The target is a DUF4388 domain-containing protein.

Target sequence: MKKNLADIIENLYESKSTGLLTIIFASEKNLFKFYFKTGQIYYLSFGFKKGVQCLNEIISREPVSYNFIPQISVDITSNDIPSTEDIITTLRNMNKFINSEDPMSFHSSDFQKIKDVIKTALIRQIGPIGSKITEKYIAEKWIPANPPSKNDLLNLVNLLKEEIEDPASRKEFLNEVNKFIGGL

Starting binder sequence: SEEEEAERWYFKFQELVLRMFSSVFFNVEKSLDKAEELRDEAPPEAKPYFDKLIEYLESQDEDELFIDYNPLVEILNEFEDAVQERQQQ

Computed backbone of the complex, before any changes:
């Protein structure tokens, strides 16, 4: 399933997310970076380009993966940044979808296995309610590429770990998932 | 050119950092080995950024599963800014 780039931005806007969204394009070394604070984009960069001029660089390029790294912030001193709503509209008009050719992406069968491992690991820490919580987060908050990347799985794990109140249980959950992913 | 060489080493650094972002397992030992290899090959102007990356990796507690990525992004942006500044000279 492909995701429209505008939907990815709009979901972060609506959820009032704070962090760094990176977009990787096919045959392109530079990262496109969207910096979010409480759902608002406050800084844009594409390689060495900064600000609104970066958006034009998306037109000719095919996005192949994305990653959202929560809690990232930078100390920004200058830039003309359009409103986040205007950026979403611009991206919607471009009609760009994430392509599945990311070399870091898992095969779909491996991805499903990893999802099952994550769900089971959460159940082990908080009981059967973990299955419902995992399904809810996947359905409502998790925004994967198609096929999902390792970064998409890290984002899901980071969301789910907050449902584990006990620090020792949280550490055990993360250790189990990391042990399985490290063995791939 | 000097400018092209600086960009090349920035992209080598960027690629290493991106692999760290993309892995739940954030393999500190493999990342350190690669960072030290690149640091040894890097020109003098790039070496400080690899030194900062190595220091960050050495500070990671292997038992701690939640990773603070802010220092990595800060180093990445510092290196990017330094390369951009050279191109404007």
């Amino acid at each position: 399933m492909k995701k429209n780039l505008a939907d990815i931005i709009e979901n972060l806007y609506e959820s009032k997310s704070t962090g760094l969204l990176t977009i990787i394009f096919a045959s392109e070394k530079n990262l496109f970076k969207f910096y979010f604070k409480t759902g608002q984009i406050y800084y844009l960069s594409f390689g060495f380009k900064k600000g609104v001029q970066c958006l034009n660089e998306i037109i000719s390029r095919e996005p192949v993966s994305y990653n959202f790294i929560p809690q990232i912030s930078v100390d920004i001193t200058s830039n003309d940044i359009p409103s986040t709503e205007d950026i979403i509209t611009t991206l919607r008009n471009m009609n760009k979808f994430i392509n599945s050719e990311d070399p870091m992406s898992f095969h779909s069968s491996d991805f499903q296995k990893i999802k099952d491992v994550i769900k089971t690991a959460l159940i082990r820490q908080i009981g059967p309610i973990g299955s419902k919580i995992t399904e809810k987060y996947i359905a409502e908050k998790w925004i994967p590429a198609n096929p999902p990347s390792k970064n998409d799985l890290l984002n899901l794990v980071n969301l789910l770990k907050e449902e584990i109140e006990d620090p020792a249980s949280r550490k055990e959950f993360l250790n189990e998932v990391n042990k399985f992913i490290g063995g791939l | 050119s000097e400018e092209e060489e600086a960009e090349r080493w920035y992209f080598k650094f960027q690629e290493l950092v991106l692999r760290m972002f993309s892995s739940v397992f954030f393999n500190v030992e493999k990342s350190l080995d690669k960072a030290e290899e690149l640091r040894d090959e890097a020109p003098p102007e790039a070496k400080p950024y690899f030194d900062k990356l190595i220091e960050y990796l050495e500070s990671q507690d292997e038992d701690e599963l939640f990773i603070d990525y802010n220092p990595l992004v800060e180093i990445l942006n510092e290196f990017e800014d330094a390369v951009q500044e050279r191109q404007q000279q």

Everything said here about structures and binding comes from computational prediction, not measurement.

## Candidate 1: position 21

F21V underperformed the starting design in silico. The binder's loop residue Phe21 had rested against target Ile69, and with valine the complex could not be modelled confidently. Losing the ring's reach may have mattered, but no reliable contacts were available to check this.

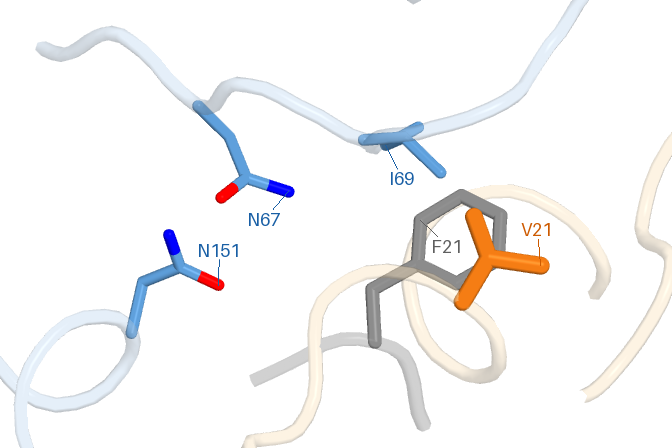
F21V near target Asn67, Ile69 and Asn151, with the old side chain gray, the new one orange and target residues blue. Only one of the repeated predictions is pictured each time, with dashes for its possible hydrogen bonds; the text follows the consensus of the predictions, so the two can differ.

## Candidate 2: position 7

E7K outperformed the starting design in silico and became the running best. This charge reversal in binder helix 1 preserved packing against target Phe48, which binder Tyr10 now joined. Meanwhile, binder Gln84 and Gln87 stopped packing there, and binder Asn77 hydrogen-bonded to target Tyr35 instead of Lys33. These mixed changes did not clearly explain the gain.

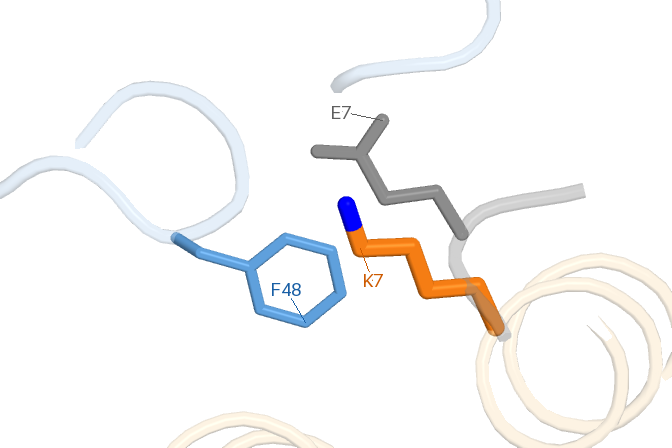
E7K beside target Phe48.

## Candidate 3: positions 11, 21, 22 and 77

F11M+F21A+S22G+N77S fell far short of the running best in silico, yielding no trustworthy binding arrangement. The substitutions removed the binder rings lying against target Lys29 and Asn30 (Phe11) and Ile69 (Phe21), and shortened Asn77, the partner of target Tyr35. Glycine may also have loosened the loop, but the effects could not be separated.

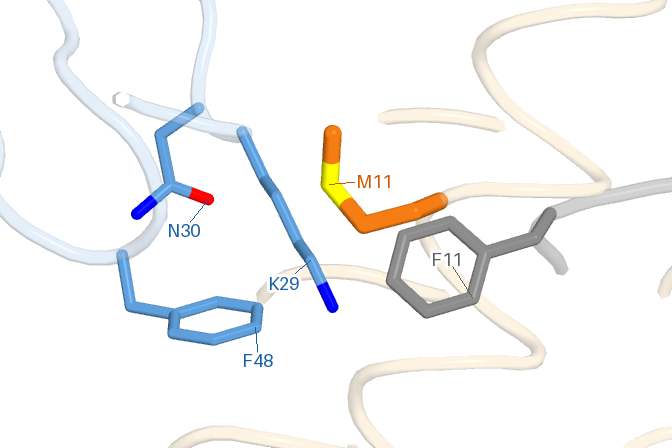
F11M near target Lys29, Asn30 and Phe48.

## Candidate 4: position 77

With N77I, the binder outperformed the running best in silico, and the substitution was kept. This helix 4 position traded its hydrogen bond to target Tyr35 for packing against Tyr35 and Ile76, suggesting that the patch suited a branched hydrophobic side chain. The binder shifted, adding contacts with target Ile72 and Val74 while its Glu80 lost hold of target Phe48 and Lys50.

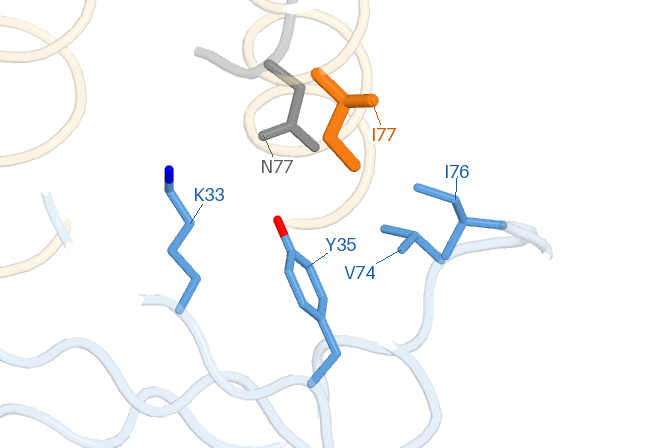
N77I among target Lys33, Tyr35, Val74 and Ile76.

## Candidate 5: positions 8, 11, 15 and 21

R8E+F11Y+E15Y+F21N outperformed the running best in silico and replaced it. In binder helix 1, Glu8 formed a salt bridge with target Lys29, where arginine had made no stable contact. Binder Tyr11 retained phenylalanine's packing on target Lys29 and Asn30, reached Phe48 and hydrogen-bonded to Asn30. Binder position 15 remained unengaged, and position 21 gave up target Ile69, so its ring was dispensable here.

The pose shifted, adding hydrogen bonds from binder Tyr10 and Gln14 to target Lys33, and from binder Asn70 to the target's Gln71 backbone. Better polar pairing plausibly helped, though no substitution could be credited alone.

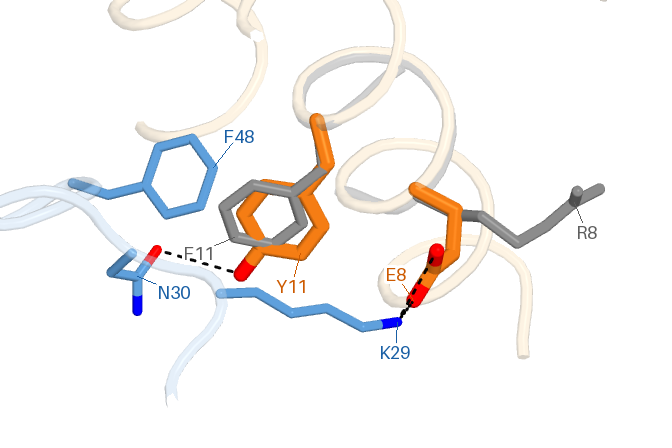
F11Y and R8E near target Lys29, Asn30 and Phe48, with the old binder laid onto the new pose.

## Candidate 6: positions 24, 25, 73 and 80

V24I+F25Y+V73T+E80L underperformed the running best in silico by a wide margin, and its placement was uncertain. Binder Val73 had packed against target Ile72 and Val74, and Phe25 against target Phe180; both replacements brought hydroxyls to these nonpolar contacts. Leucine also could not reproduce binder Glu80's salt bridge with target Lys33. Any of these changes might have contributed.

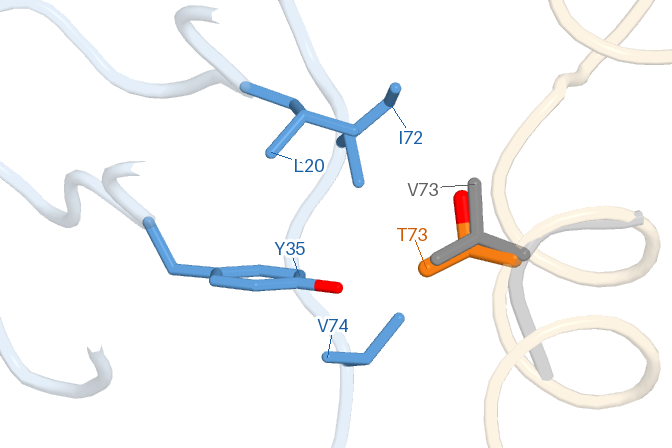
V73T near target Leu20, Tyr35, Ile72 and Val74, with the variant laid onto the earlier design's pose.

## Candidate 7: positions 7, 24, 66 and 69

In silico, K7V+V24H+F66D+Y69W greatly underperformed the running best. Binder Val7 still met target Phe48, and His24, like valine, only grazed target Leu184. However, binder Asp66 lost phenylalanine's contact with target Phe180, and Trp69 kept target Ile69 but lost Ile72 as the pose shifted. Reduced hydrophobic packing was a likely cost.

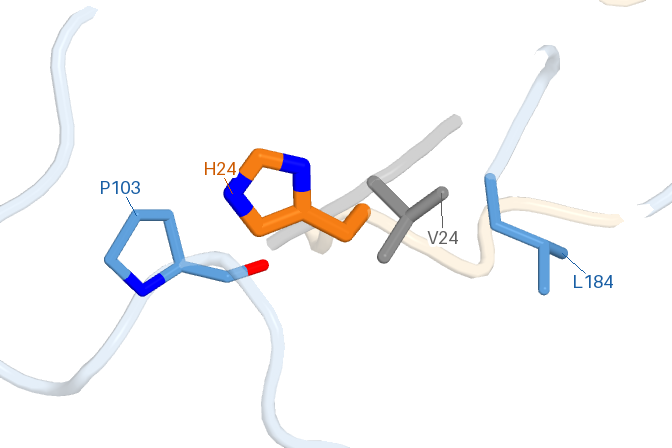
V24H near target Pro103 and Leu184, with the old binder laid onto the new pose.

## Candidate 8: positions 7, 10, 23 and 64

K7Q+Y10R+S23A+E64Y also ranked far below the running best in silico. Binder positions 7 and 10 both left target Phe48 for Lys29, which Gln7 merely brushed and Arg10 engaged through packing and a backbone hydrogen bond. Binder Tyr10's bond to target Lys33 vanished, while positions 23 and 64 stayed unengaged. The different pose suggested that helix 1 had lost an anchor.

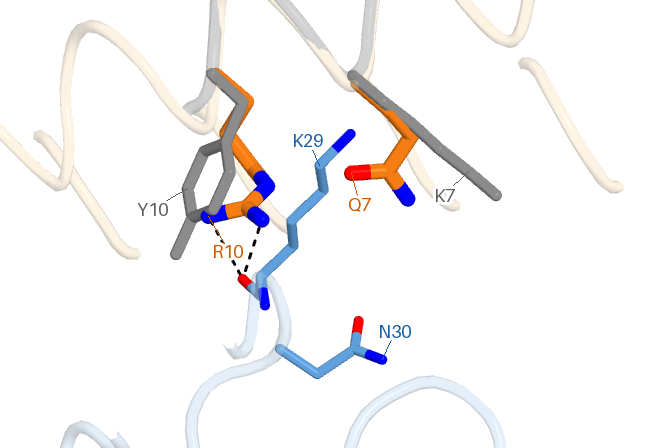
Y10R and K7Q near target Lys29 and Asn30, with the old binder laid onto the new pose.

## Candidate 9: positions 10, 69, 81 and 84

Y10I+Y69I+D81W+Q84V underperformed the running best heavily in silico. The binder adopted another pose, in which its Ile10 retained target Phe48 but not Lys33, and its Ile69 lost tyrosine's packing. Binder Trp81 found target Ile76, but the salt bridge from Asp81 to target Lys50 disappeared, as did Gln84's hydrogen bonds to Lys50 and the Phe48 backbone. Hydrophobic replacements apparently could not compensate for these polar links.

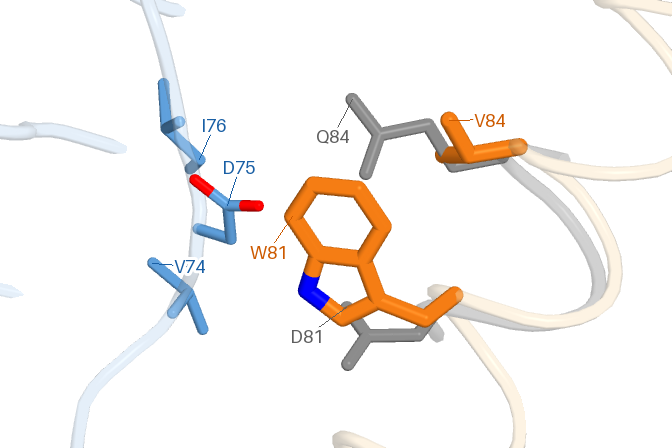
D81W and Q84V near target Val74, Asp75 and Ile76, with the old binder laid onto the new pose.

## Candidate 10: positions 14, 19, 25 and 77

The running best outperformed Q14M+R19D+F25E+I77V in silico. Binder Met14 kept target Leu31 but lost glutamine's hydrogen bond to Lys33. Binder Asp19 and Glu25 made no lasting contacts, giving up target Ile24 and Phe180, and the shorter Val77 reached target Ile76 but not Tyr35. New contacts from binder Tyr15 and Asn21 in the shifted pose seemingly did not offset these losses.

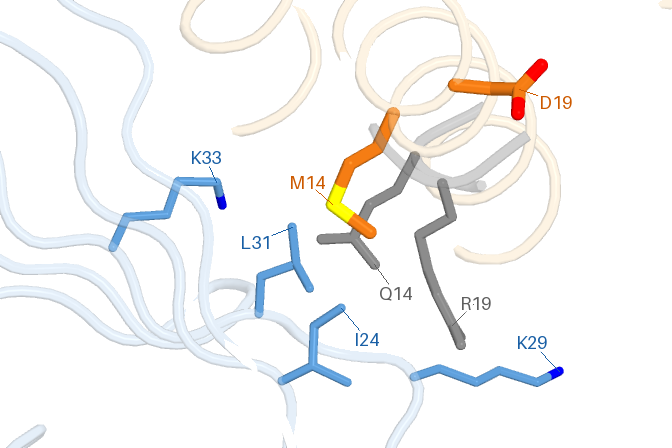
Q14M and R19D near target Ile24, Lys29, Leu31 and Lys33.

## Candidate 11: position 22

S22I underperformed the running best in silico. Serine in this binder loop had no steady partner, whereas isoleucine packed against target Asn67. The added contact did not explain the decline, although a bulky nonpolar group may have been a poor match for that polar amide.

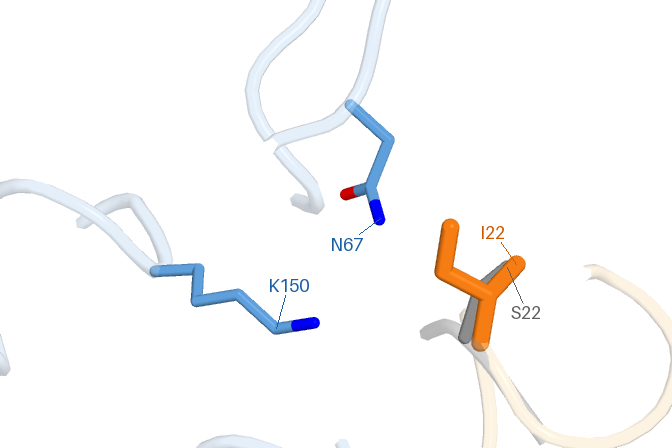
S22I near target Asn67 and Lys150.

## Candidate 12: positions 64, 66, 80 and 81

E64D+F66A+E80P+D81N trailed the running best badly in silico. Binder position 64 remained unengaged, and Ala66 lost target Phe180. Binder Pro80 kept target Phe48 but forfeited the Lys33 salt bridge, and proline probably strained helix 4. Binder Asn81 offered target Lys50 only a neutral hydrogen bond, while Gln84's bond to that lysine disappeared in the shifted pose.

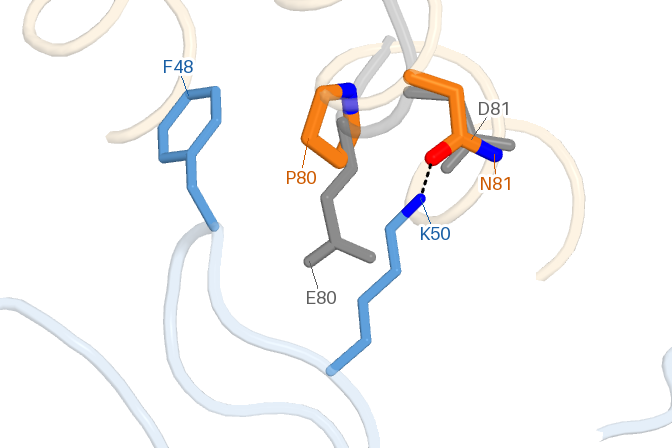
E80P and D81N near target Phe48 and Lys50, with the old binder laid onto the new pose.

## Candidate 13: position 19

R19A underperformed the running best in silico. Binder Arg19 had only skimmed target Ile24, yet its removal also cost binder Tyr10 its bond to target Lys33, and binder Ile77 its packing on target Tyr35. This helix 1 arginine may have supported the interface indirectly.

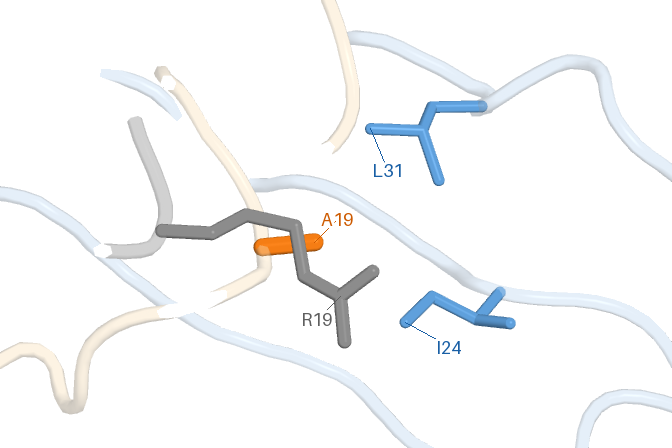
R19A near target Ile24 and Leu31.

## Candidate 14: positions 7, 14, 66 and 84

For K7I+Q14F+F66Q+Q84W, in silico performance dropped far below the running best, with no dependable pose. Bulky rings replaced binder Gln14 and Gln84, which had hydrogen-bonded to target Lys33 and Lys50, respectively. A polar amide replaced the binder ring against target Phe180. These mismatches were plausible causes, but none was isolated.

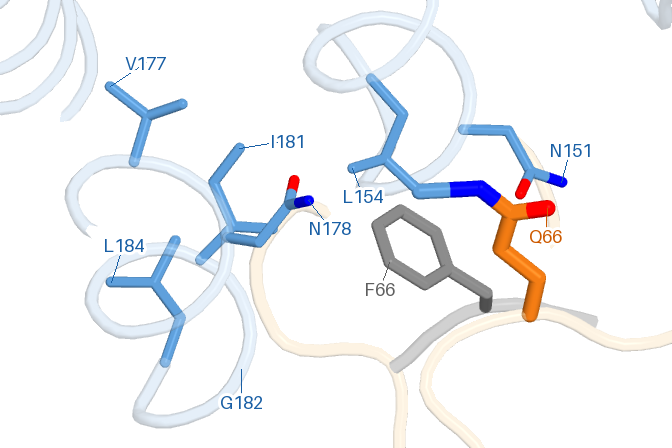
F66Q near target Asn151, Leu154, Val177, Asn178, Ile181, Gly182 and Leu184.

## Candidate 15: position 76

L76D underperformed the running best in silico. In binder helix 4, leucine's faint contact with target Lys33 became a salt bridge, but binder Gln14 lost its hydrogen bond to that lysine. Aspartate may have competed for an already well-paired partner, or destabilized the helix.

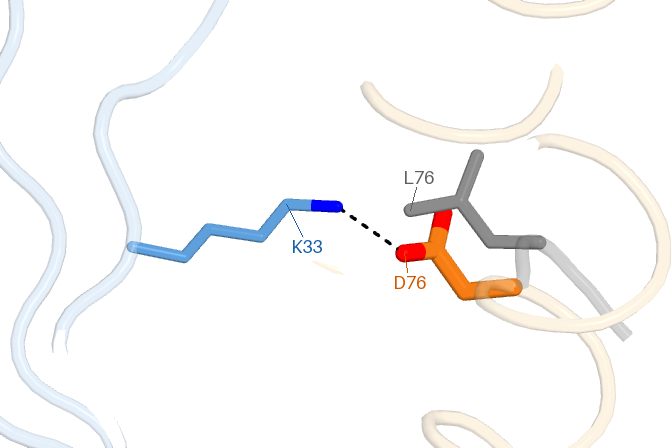
L76D beside target Lys33.

## Candidate 16: position 70

The running best outperformed N70R in silico. Binder Asn70, in helix 4, had hydrogen-bonded to the backbone of target Gln71 and Ser73. Arginine kept target Ile72, added Ile69 and bonded to the Pro70 backbone instead, in a different pose. The short amide probably fitted this stretch of backbone better.

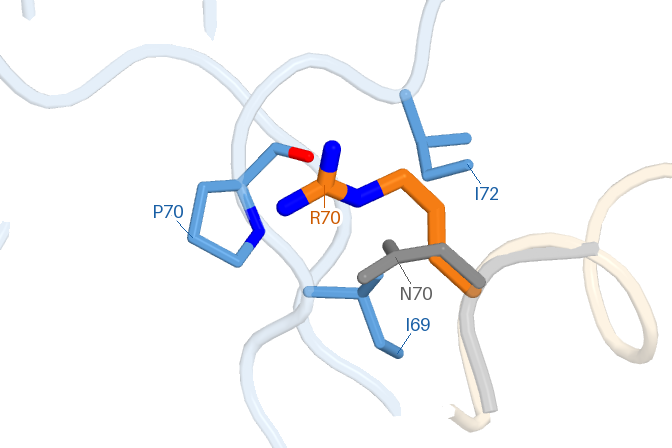
N70R near target Ile69, Pro70 and Ile72, with the old binder laid onto the new pose.

## The resulting design

Candidate 5, carrying E7K+R8E+F11Y+E15Y+F21N+N77I, was best overall. It far outperformed the starting design in silico, and its interface was predicted with confidence.

Final binder sequence: SEEEEAKEWYYKFQYLVLRMNSSVFFNVEKSLDKAEELRDEAPPEAKPYFDKLIEYLESQDEDELFIDYNPLVEILIEFEDAVQERQQQ

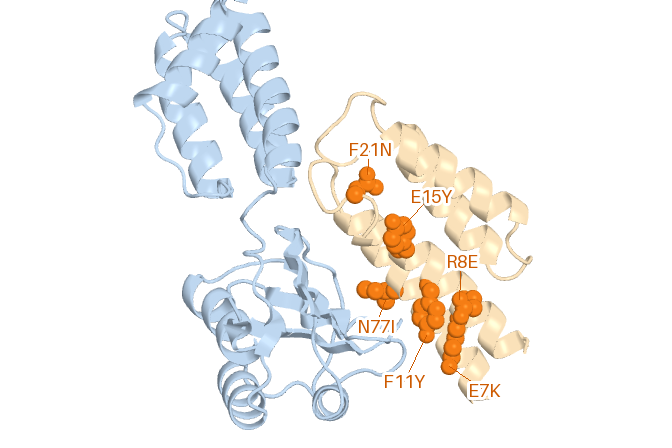
The final complex, with the target pale blue, the binder pale orange and side chains differing from the start as orange spheres.

The predictions favored hydrophobic packing combined with specific polar pairing, though many positions were tested only in groups. In binder helix 1, they favored Lys7, Tyr10 and Tyr11 around target Phe48, an acid at position 8 for target Lys29, and hydrogen bonding from positions 10 and 14 to target Lys33. In the binder's loops, the preferred design kept aromatic rings at 25 and 66 against target Phe180.

In binder helix 4, the models favored Tyr69, Val73 and especially Ile77 against the surface formed by target Tyr35, Ile69, Ile72, Val74 and Ile76. They also favored a short amide at binder position 70 for the target backbone, acids at 80 and 81 for target Lys33 and Lys50, and glutamine at 84.

The predictions argued against making the binder's packing residues polar, replacing its hydrogen-bonding residues with hydrophobic ones, putting proline in helix 4 or trimming Arg19. An added contact, as with S22I or L76D, did not by itself improve predicted binding.